The target is a carrier domain-containing protein.

Target sequence: MPESALPAAELPTTALPAAELPAVEPVAPEPVDPEPVDPEPVDPGVRERIRRGVEEVLPRVLGVQLADIPANACFFDDYGLTSSGIVDLVLDIEETLAIQVDVEHLVIDDIRTVDSLTDYVVGHHVDED

Starting minibinder: PNEIEKLLEKIKKIAKKHGLEGLFKIVIKEILKKLDDGEENEEALEEILEDLEEFADKLEKYIRRREKKKKKNN

All structures and binding effects here come from computation, not measurement.

Are the binder substitutions isoleucine 26 to leucine and valine 27 to leucine likely to harm binding? In the second helix, Ile26 rests on target Leu106, Val107, Ile108 and Ile111, and Val27 on target Ser83 and Ile86.

Result: No, they are predicted to help, and this becomes the working design. Leu26 meets target Ile86, Val107 and Ile108, while Leu27 only grazes Ser83. Binder Glu30 gains hydrogen bonds to target Ser83, suggesting a better-seated helix.

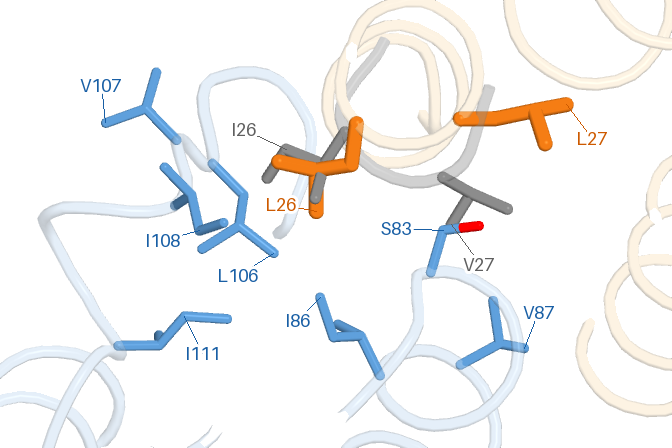
Isoleucine 26 and valine 27 to leucine near target Ser83, Ile86 and Ile108, with old side chains gray, new ones orange and target residues blue. These views use one predicted model apiece and draw its polar contacts as dashes; the text follows the consensus of the predictions, so the two can differ.

Do glutamate 30 to glutamine and lysine 69 to asparagine help or harm? Glu30 touches target Thr82 and bonds to Ser83; Lys69 forms a salt bridge with target Glu128.

Result: Neither, really, by prediction, so the working design stays. Gln30 keeps the Ser83 bonds and Asn69 hydrogen-bonds to Glu128, so neither charge seems essential.

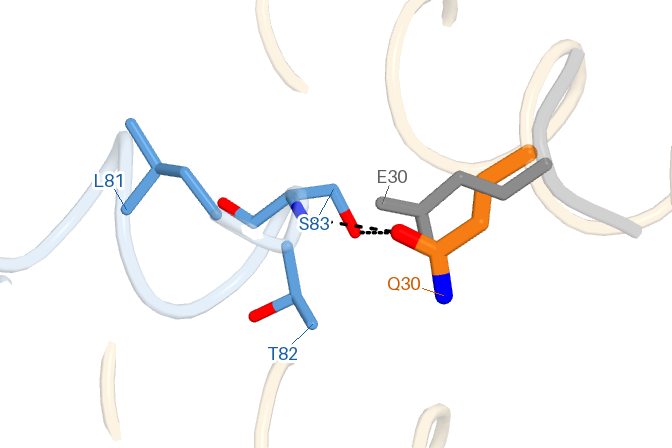
Glutamate 30 to glutamine, beside target Thr82 and Ser83.

Are leucine 59 to lysine and arginine 65 to glycine deleterious? In the third helix, Leu59 brushes target Val87, while Arg65 lies against target Leu91 and pairs with Glu95.

Result: Yes, severely in the prediction, which finds no reliable bound arrangement. Glycine may weaken the helix, and lysine may put charge somewhere greasy.

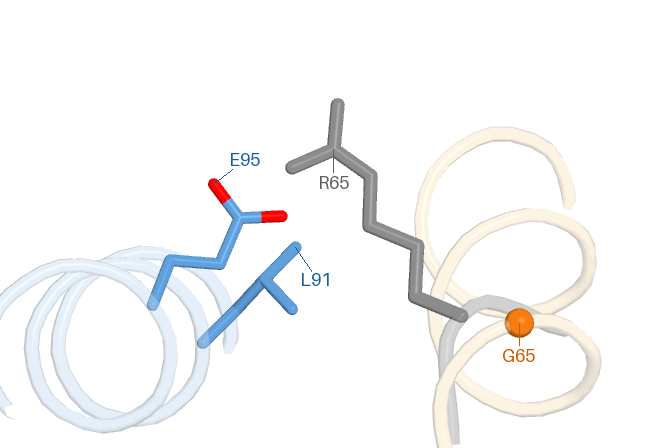
Arginine 65 to glycine, overlaid on the earlier pose near target Leu91 and Glu95.

Gain, loss or no change from lysine 58 to glycine and arginine 65 to glutamate? Lys58 touches target Ser84 and Val87 and bridges to Asp88; Arg65 bridges to target Glu95.

Result: A predicted loss. Both salt bridges vanish, though Glu65 still reaches target Leu91. This acidic surface probably disfavors another negative charge.

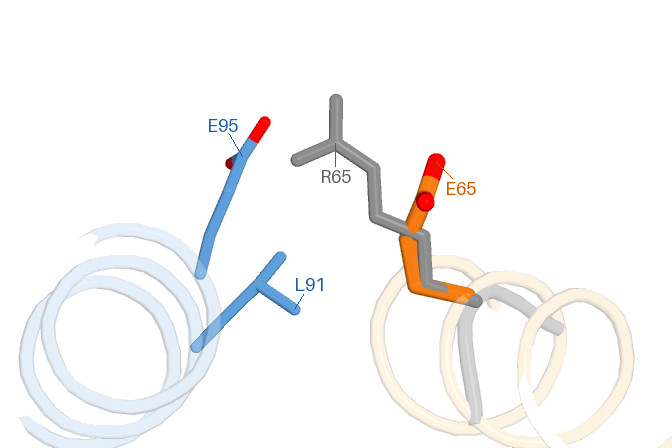
Arginine 65 to glutamate, with target Leu91 and Glu95.

Are glycine 19 to lysine and arginine 65 to tyrosine likely to hurt the interaction? Gly19, in a loop, skims target Val103 and Glu104; Arg65 contacts target Leu91 and Glu95.

Result: No, they are expected to help, and both join the working design. Lys19 remains peripheral, while Tyr65 lies on target Leu91 and Glu95 and hydrogen-bonds to the latter's backbone. A ring plausibly suits the leucine, though neither substitution is tested alone.

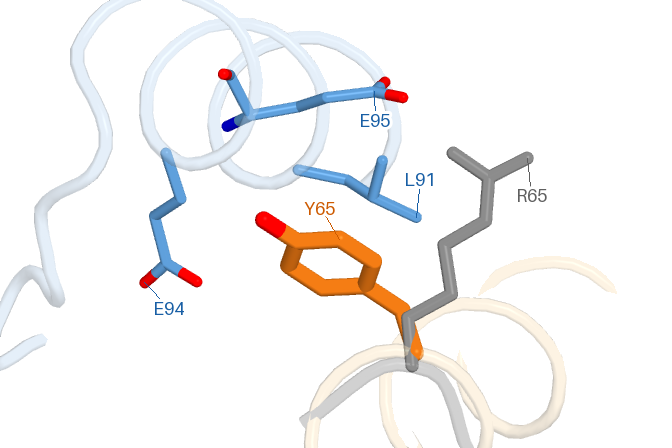
Arginine 65 to tyrosine, with target Leu91, Glu94 and Glu95.

Do glutamate 21 to methionine and phenylalanine 55 to histidine improve complementarity? Glu21 sits near the like-charged target Glu104; Phe55 covers target Ser83, Ser84 and Val87.

Result: No, predicted binding worsens greatly. Met21 hardly reaches Glu104, His55 only grazes Ser84, and neighboring contacts shift. Losing the hydrophobic cover over Val87 may be responsible.

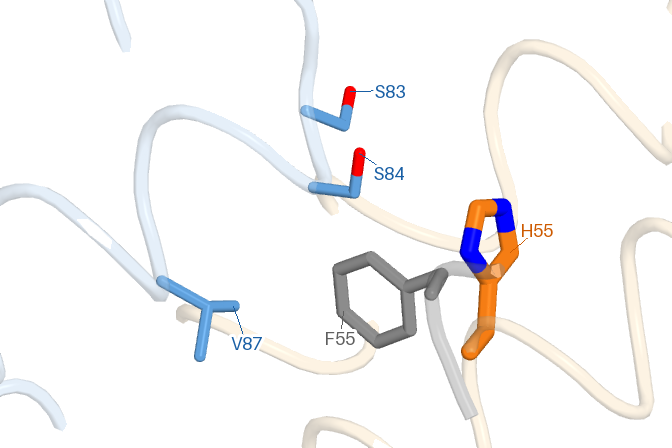
Phenylalanine 55 to histidine, with target Ser83, Ser84 and Val87.

Are leucine 23 to glutamate and phenylalanine 55 to leucine likely to be harmful? Both original residues press on target Val87, and Leu23 also meets target Val103.

Result: Yes, likely very harmful, with no convincing complex predicted. Burying a carboxylate between valines should be costly, and leucine may not fill the ring's space.

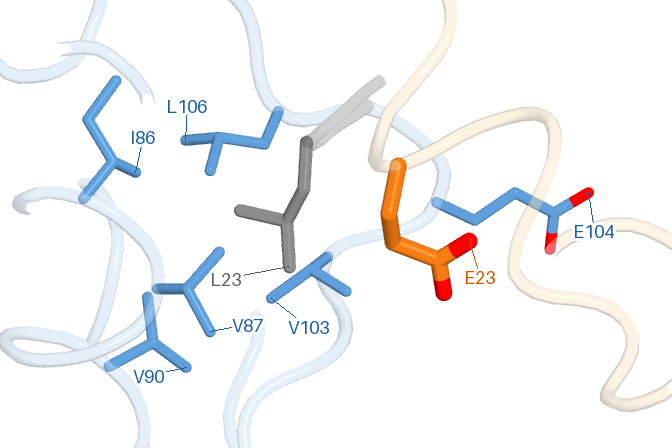
Leucine 23 to glutamate, among target Val87, Val90 and Val103.

Do leucine 27 to arginine and lysine 58 to methionine help or harm? Leu27 sits by target Ser83; Lys58 contacts target Val87 and Asp88.

Result: They harm predicted binding badly, leaving the binder's placement uncertain. Methionine cannot keep the salt bridge, and arginine may crowd the interface.

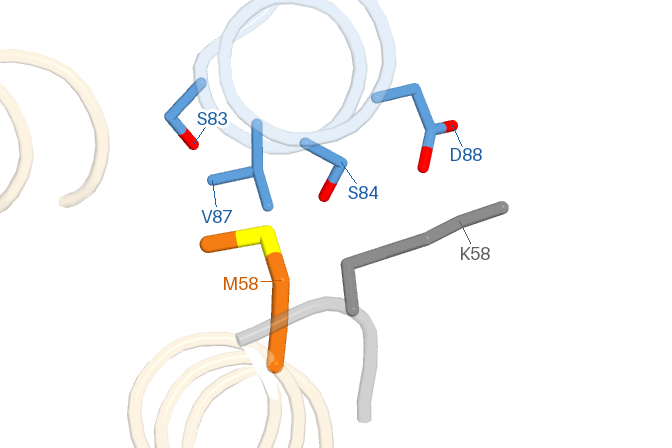
Lysine 58 to methionine, near target Val87 and Asp88.

Are tyrosine 62 to arginine and tyrosine 65 to alanine deleterious? Tyr62 spans target Val87, Val90 and Leu91 and hydrogen-bonds to Glu94; Tyr65 covers target Leu91 and Glu95.

Result: Yes, deleterious as modelled. Arg62 gains a salt bridge to target Glu94 but loses Val87, and Ala65 scarcely reaches Leu91. The new charge pair apparently cannot replace the aromatic packing.

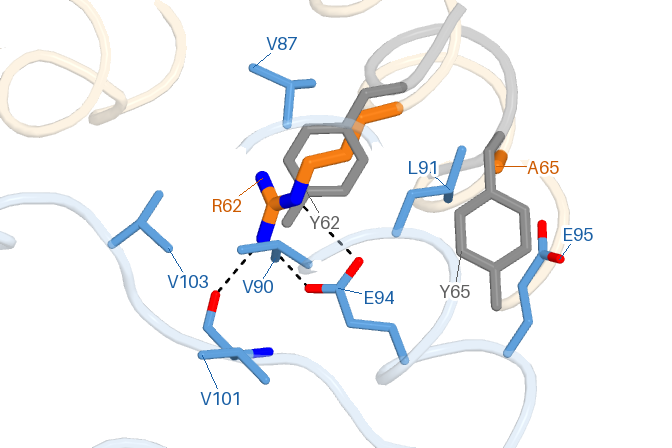
Tyrosine 62 to arginine and tyrosine 65 to alanine, facing target Leu91, Glu94 and Glu95.

Gain, loss or no change from lysine 19 to glutamine and lysine 70 to alanine? Lys19 skims target Val103 and Glu104; Lys70 has no lasting contact.

Result: No computed change, and neither is kept. Gln19 grazes Glu104 and Ala70 stays clear, so both positions look peripheral.

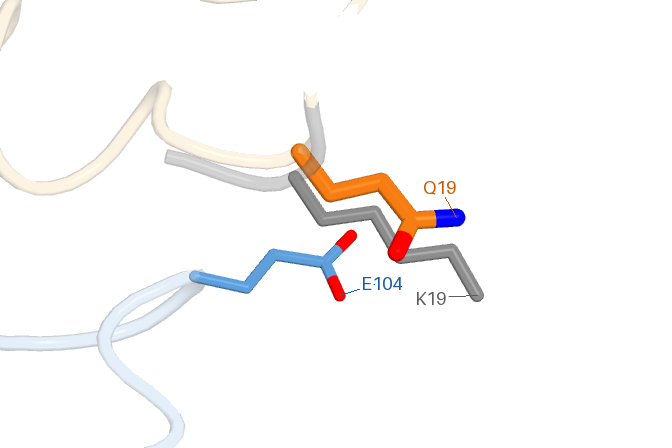
Lysine 19 to glutamine, near target Glu104.

Would leucine 23 to tryptophan and tyrosine 65 to histidine hurt the interaction? Leu23 nestles against target Val87 and Val103, and Tyr65 against target Leu91 and Glu95.

Result: Yes, they are predicted to hurt. Trp23 adds target Val90 and His65 hydrogen-bonds to target Glu94 and Glu95, but binder Gly22 loses its backbone bond to Glu104, and binder Leu26 leaves Val107. Tryptophan's bulk may lift the second helix away.

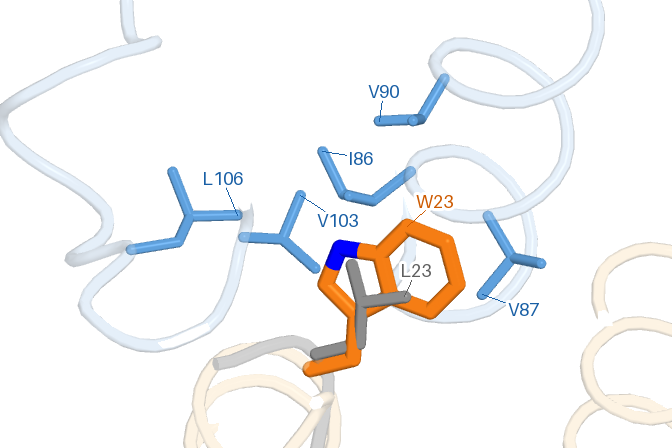
Leucine 23 to tryptophan, among target Val87, Val90 and Val103.

Do lysine 19 to tyrosine and glutamate 21 to valine improve the fit? Both original residues lie near target Glu104.

Result: No, predicted binding is about unchanged, and the working design stands. The like-charge pairing disappears, but both new residues merely brush Glu104.

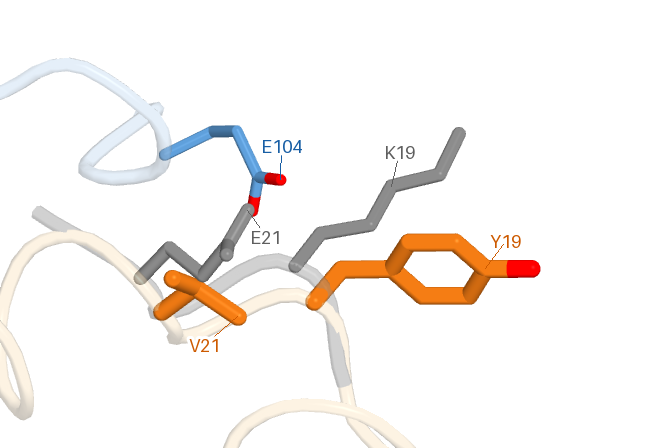
Lysine 19 to tyrosine and glutamate 21 to valine, beside target Glu104.

Are leucine 23 to lysine and phenylalanine 55 to histidine likely to harm binding? Leu23 and Phe55 share the job of covering target Val87.

Result: Yes, the predicted harm is large, and no dependable pose emerges. Either charge at position 23 probably suits this patch poorly, although each comes alongside a Phe55 substitution.

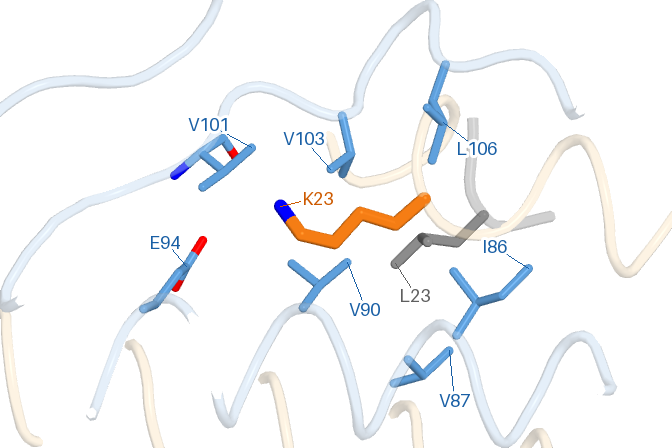
Leucine 23 to lysine, overlaid on the earlier pose near target Val87 and Val103.

Do phenylalanine 55 to serine and arginine 66 to leucine help or harm? Phe55 covers target Val87; Arg66 bridges to target Glu94, touches Gln100 and bonds to the Val101 backbone.

Result: They do great harm in the prediction, with no settled binding mode. Serine lacks the ring's surface and leucine lacks arginine's polar tip, so both could contribute.

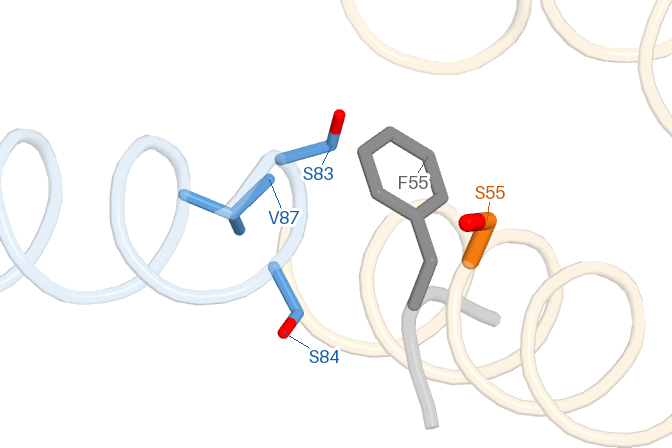
Phenylalanine 55 to serine, with target Ser83, Ser84 and Val87.

Are lysine 19 to tyrosine and phenylalanine 55 to asparagine deleterious? Lys19 lies at the rim by target Glu104, and Phe55 on target Ser83, Ser84 and Val87.

Result: Yes, strongly so as computed, and the binder cannot be placed reliably. Tyr19 is tolerated in an earlier design, which points to the loss of Phe55.

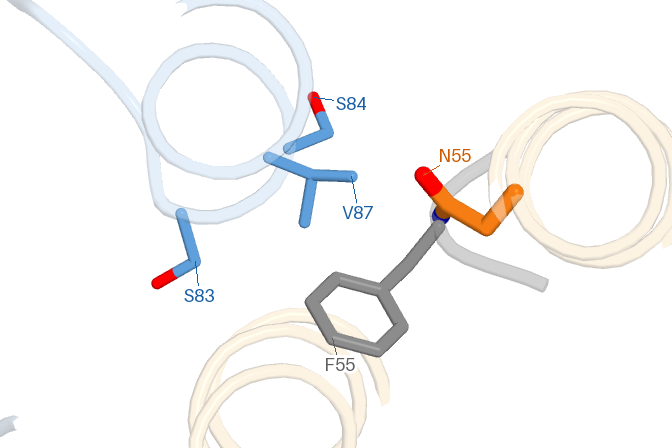
Phenylalanine 55 to asparagine, with target Ser83, Ser84 and Val87.

Gain, loss or no change from glutamate 54 to histidine and lysine 58 to histidine? Glu54 hydrogen-bonds to target Ser84; Lys58 pairs with target Asp88.

Result: No predicted change, so neither is adopted. His54 hardly meets Ser84, but His58 contacts target Ser84 and Val87 and hydrogen-bonds to Asp88, perhaps standing in for the salt bridge.

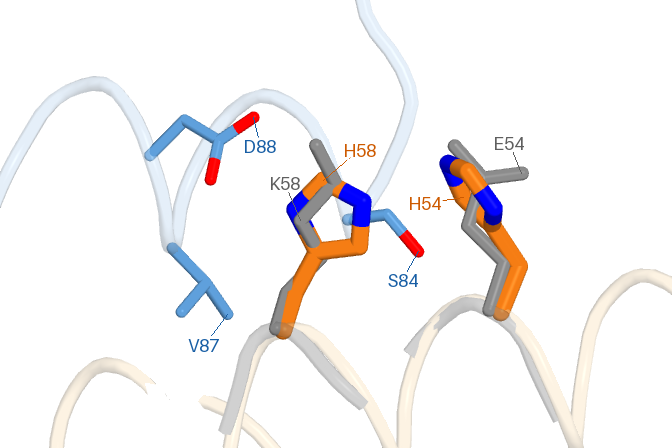
Glutamate 54 and lysine 58 to histidine, with target Ser84, Val87 and Asp88.

Are glutamate 30 to leucine and tyrosine 62 to alanine likely to hurt? Glu30 bonds to target Ser83; Tyr62 stretches from target Val87 to Glu94.

Result: Yes, the modelled interaction suffers. Leu30 touches target Ser83 and Ile108 without hydrogen bonds, Ala62 keeps only target Leu91, and binder Leu23 slips off Val87. Either substitution could explain the decline.

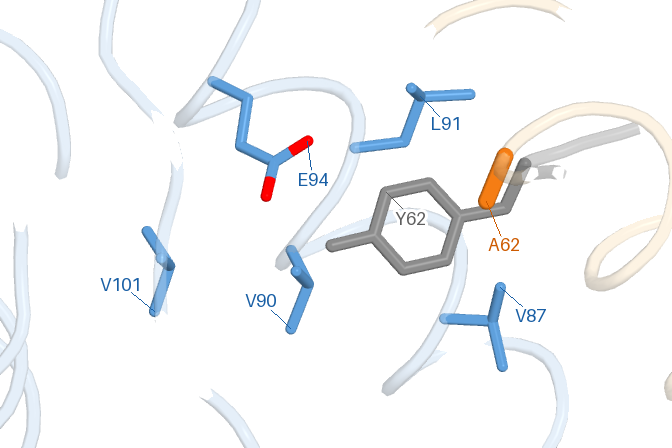
Tyrosine 62 to alanine, facing target Val87, Val90, Leu91 and Glu94.

Do proline 1 to serine and glutamate 21 to methionine improve complementarity? Pro1 makes no stable contact; Glu21 faces the negative charge of target Glu104.

Result: Yes, predicted binding improves greatly, and both enter the working design. Ser1 stays off the interface, while Met21 lies against Glu104, and the backbones of binder Leu20 and Met21 hydrogen-bond to it. The Val21 design also removes the charge without benefit, so these added contacts probably matter. In the earlier Met21 design, His55 may mask any gain.

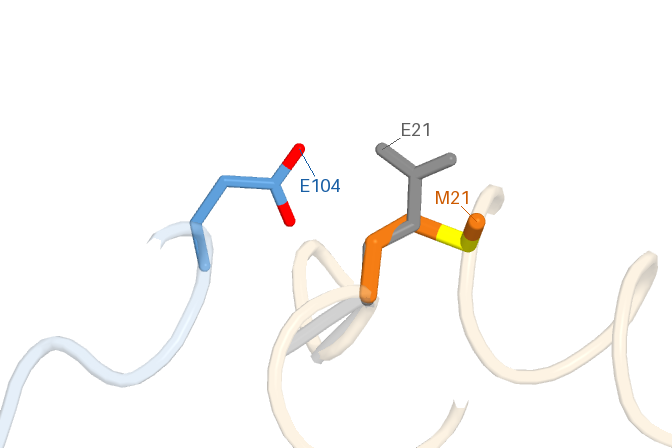
Glutamate 21 to methionine, beside target Glu104.

Are lysine 58 to arginine and tyrosine 65 to phenylalanine likely to be harmful? Lys58 bridges to target Asp88; Tyr65 covers target Leu91 and bonds to the Glu95 backbone.

Result: No, they are predicted to be neutral and are not kept. Arg58 preserves the bridge and Phe65 the packing, suggesting that the tyrosine hydroxyl is dispensable.

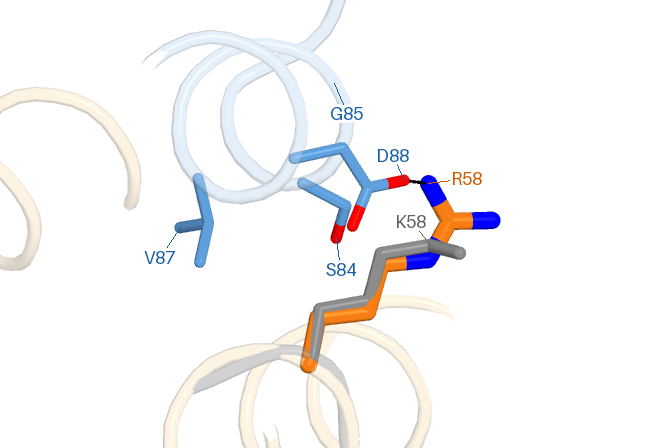
Lysine 58 to arginine, with target Ser84, Val87 and Asp88.

The best design overall carries Ser1, Lys19, Met21, Leu26, Leu27 and Tyr65, and is predicted to bind far better than the start.

Final sequence: SNEIEKLLEKIKKIAKKHKLMGLFKLLIKEILKKLDDGEENEEALEEILEDLEEFADKLEKYIRYREKKKKKNN

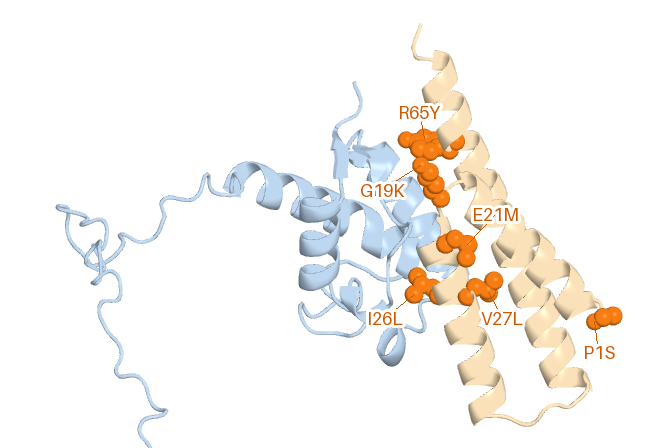
The final complex, with the target pale blue, the binder pale orange and substituted side chains as orange spheres.

The predictions favor a hydrophobic center: binder Leu23, Phe55 and Tyr62 around target Val87, Leu26 against target Ile86 and Ile108, and tyrosine or phenylalanine at binder position 65 over target Leu91.

Around that center, they favor polar partners. Binder position 30 takes glutamate or glutamine for target Ser83, position 58 takes lysine, arginine or histidine for target Asp88, and Arg66 pairs with target Glu94. Beside target Glu104, the best design has methionine at position 21 and nearby backbone available for hydrogen bonds.

Designs fare worse when they replace Phe55 or Tyr62, put charge or great bulk at position 23, remove the partner for target Asp88, or shrink position 65. Because the substitutions come in pairs, these preferences are inferences, with keeping Phe55 the best supported.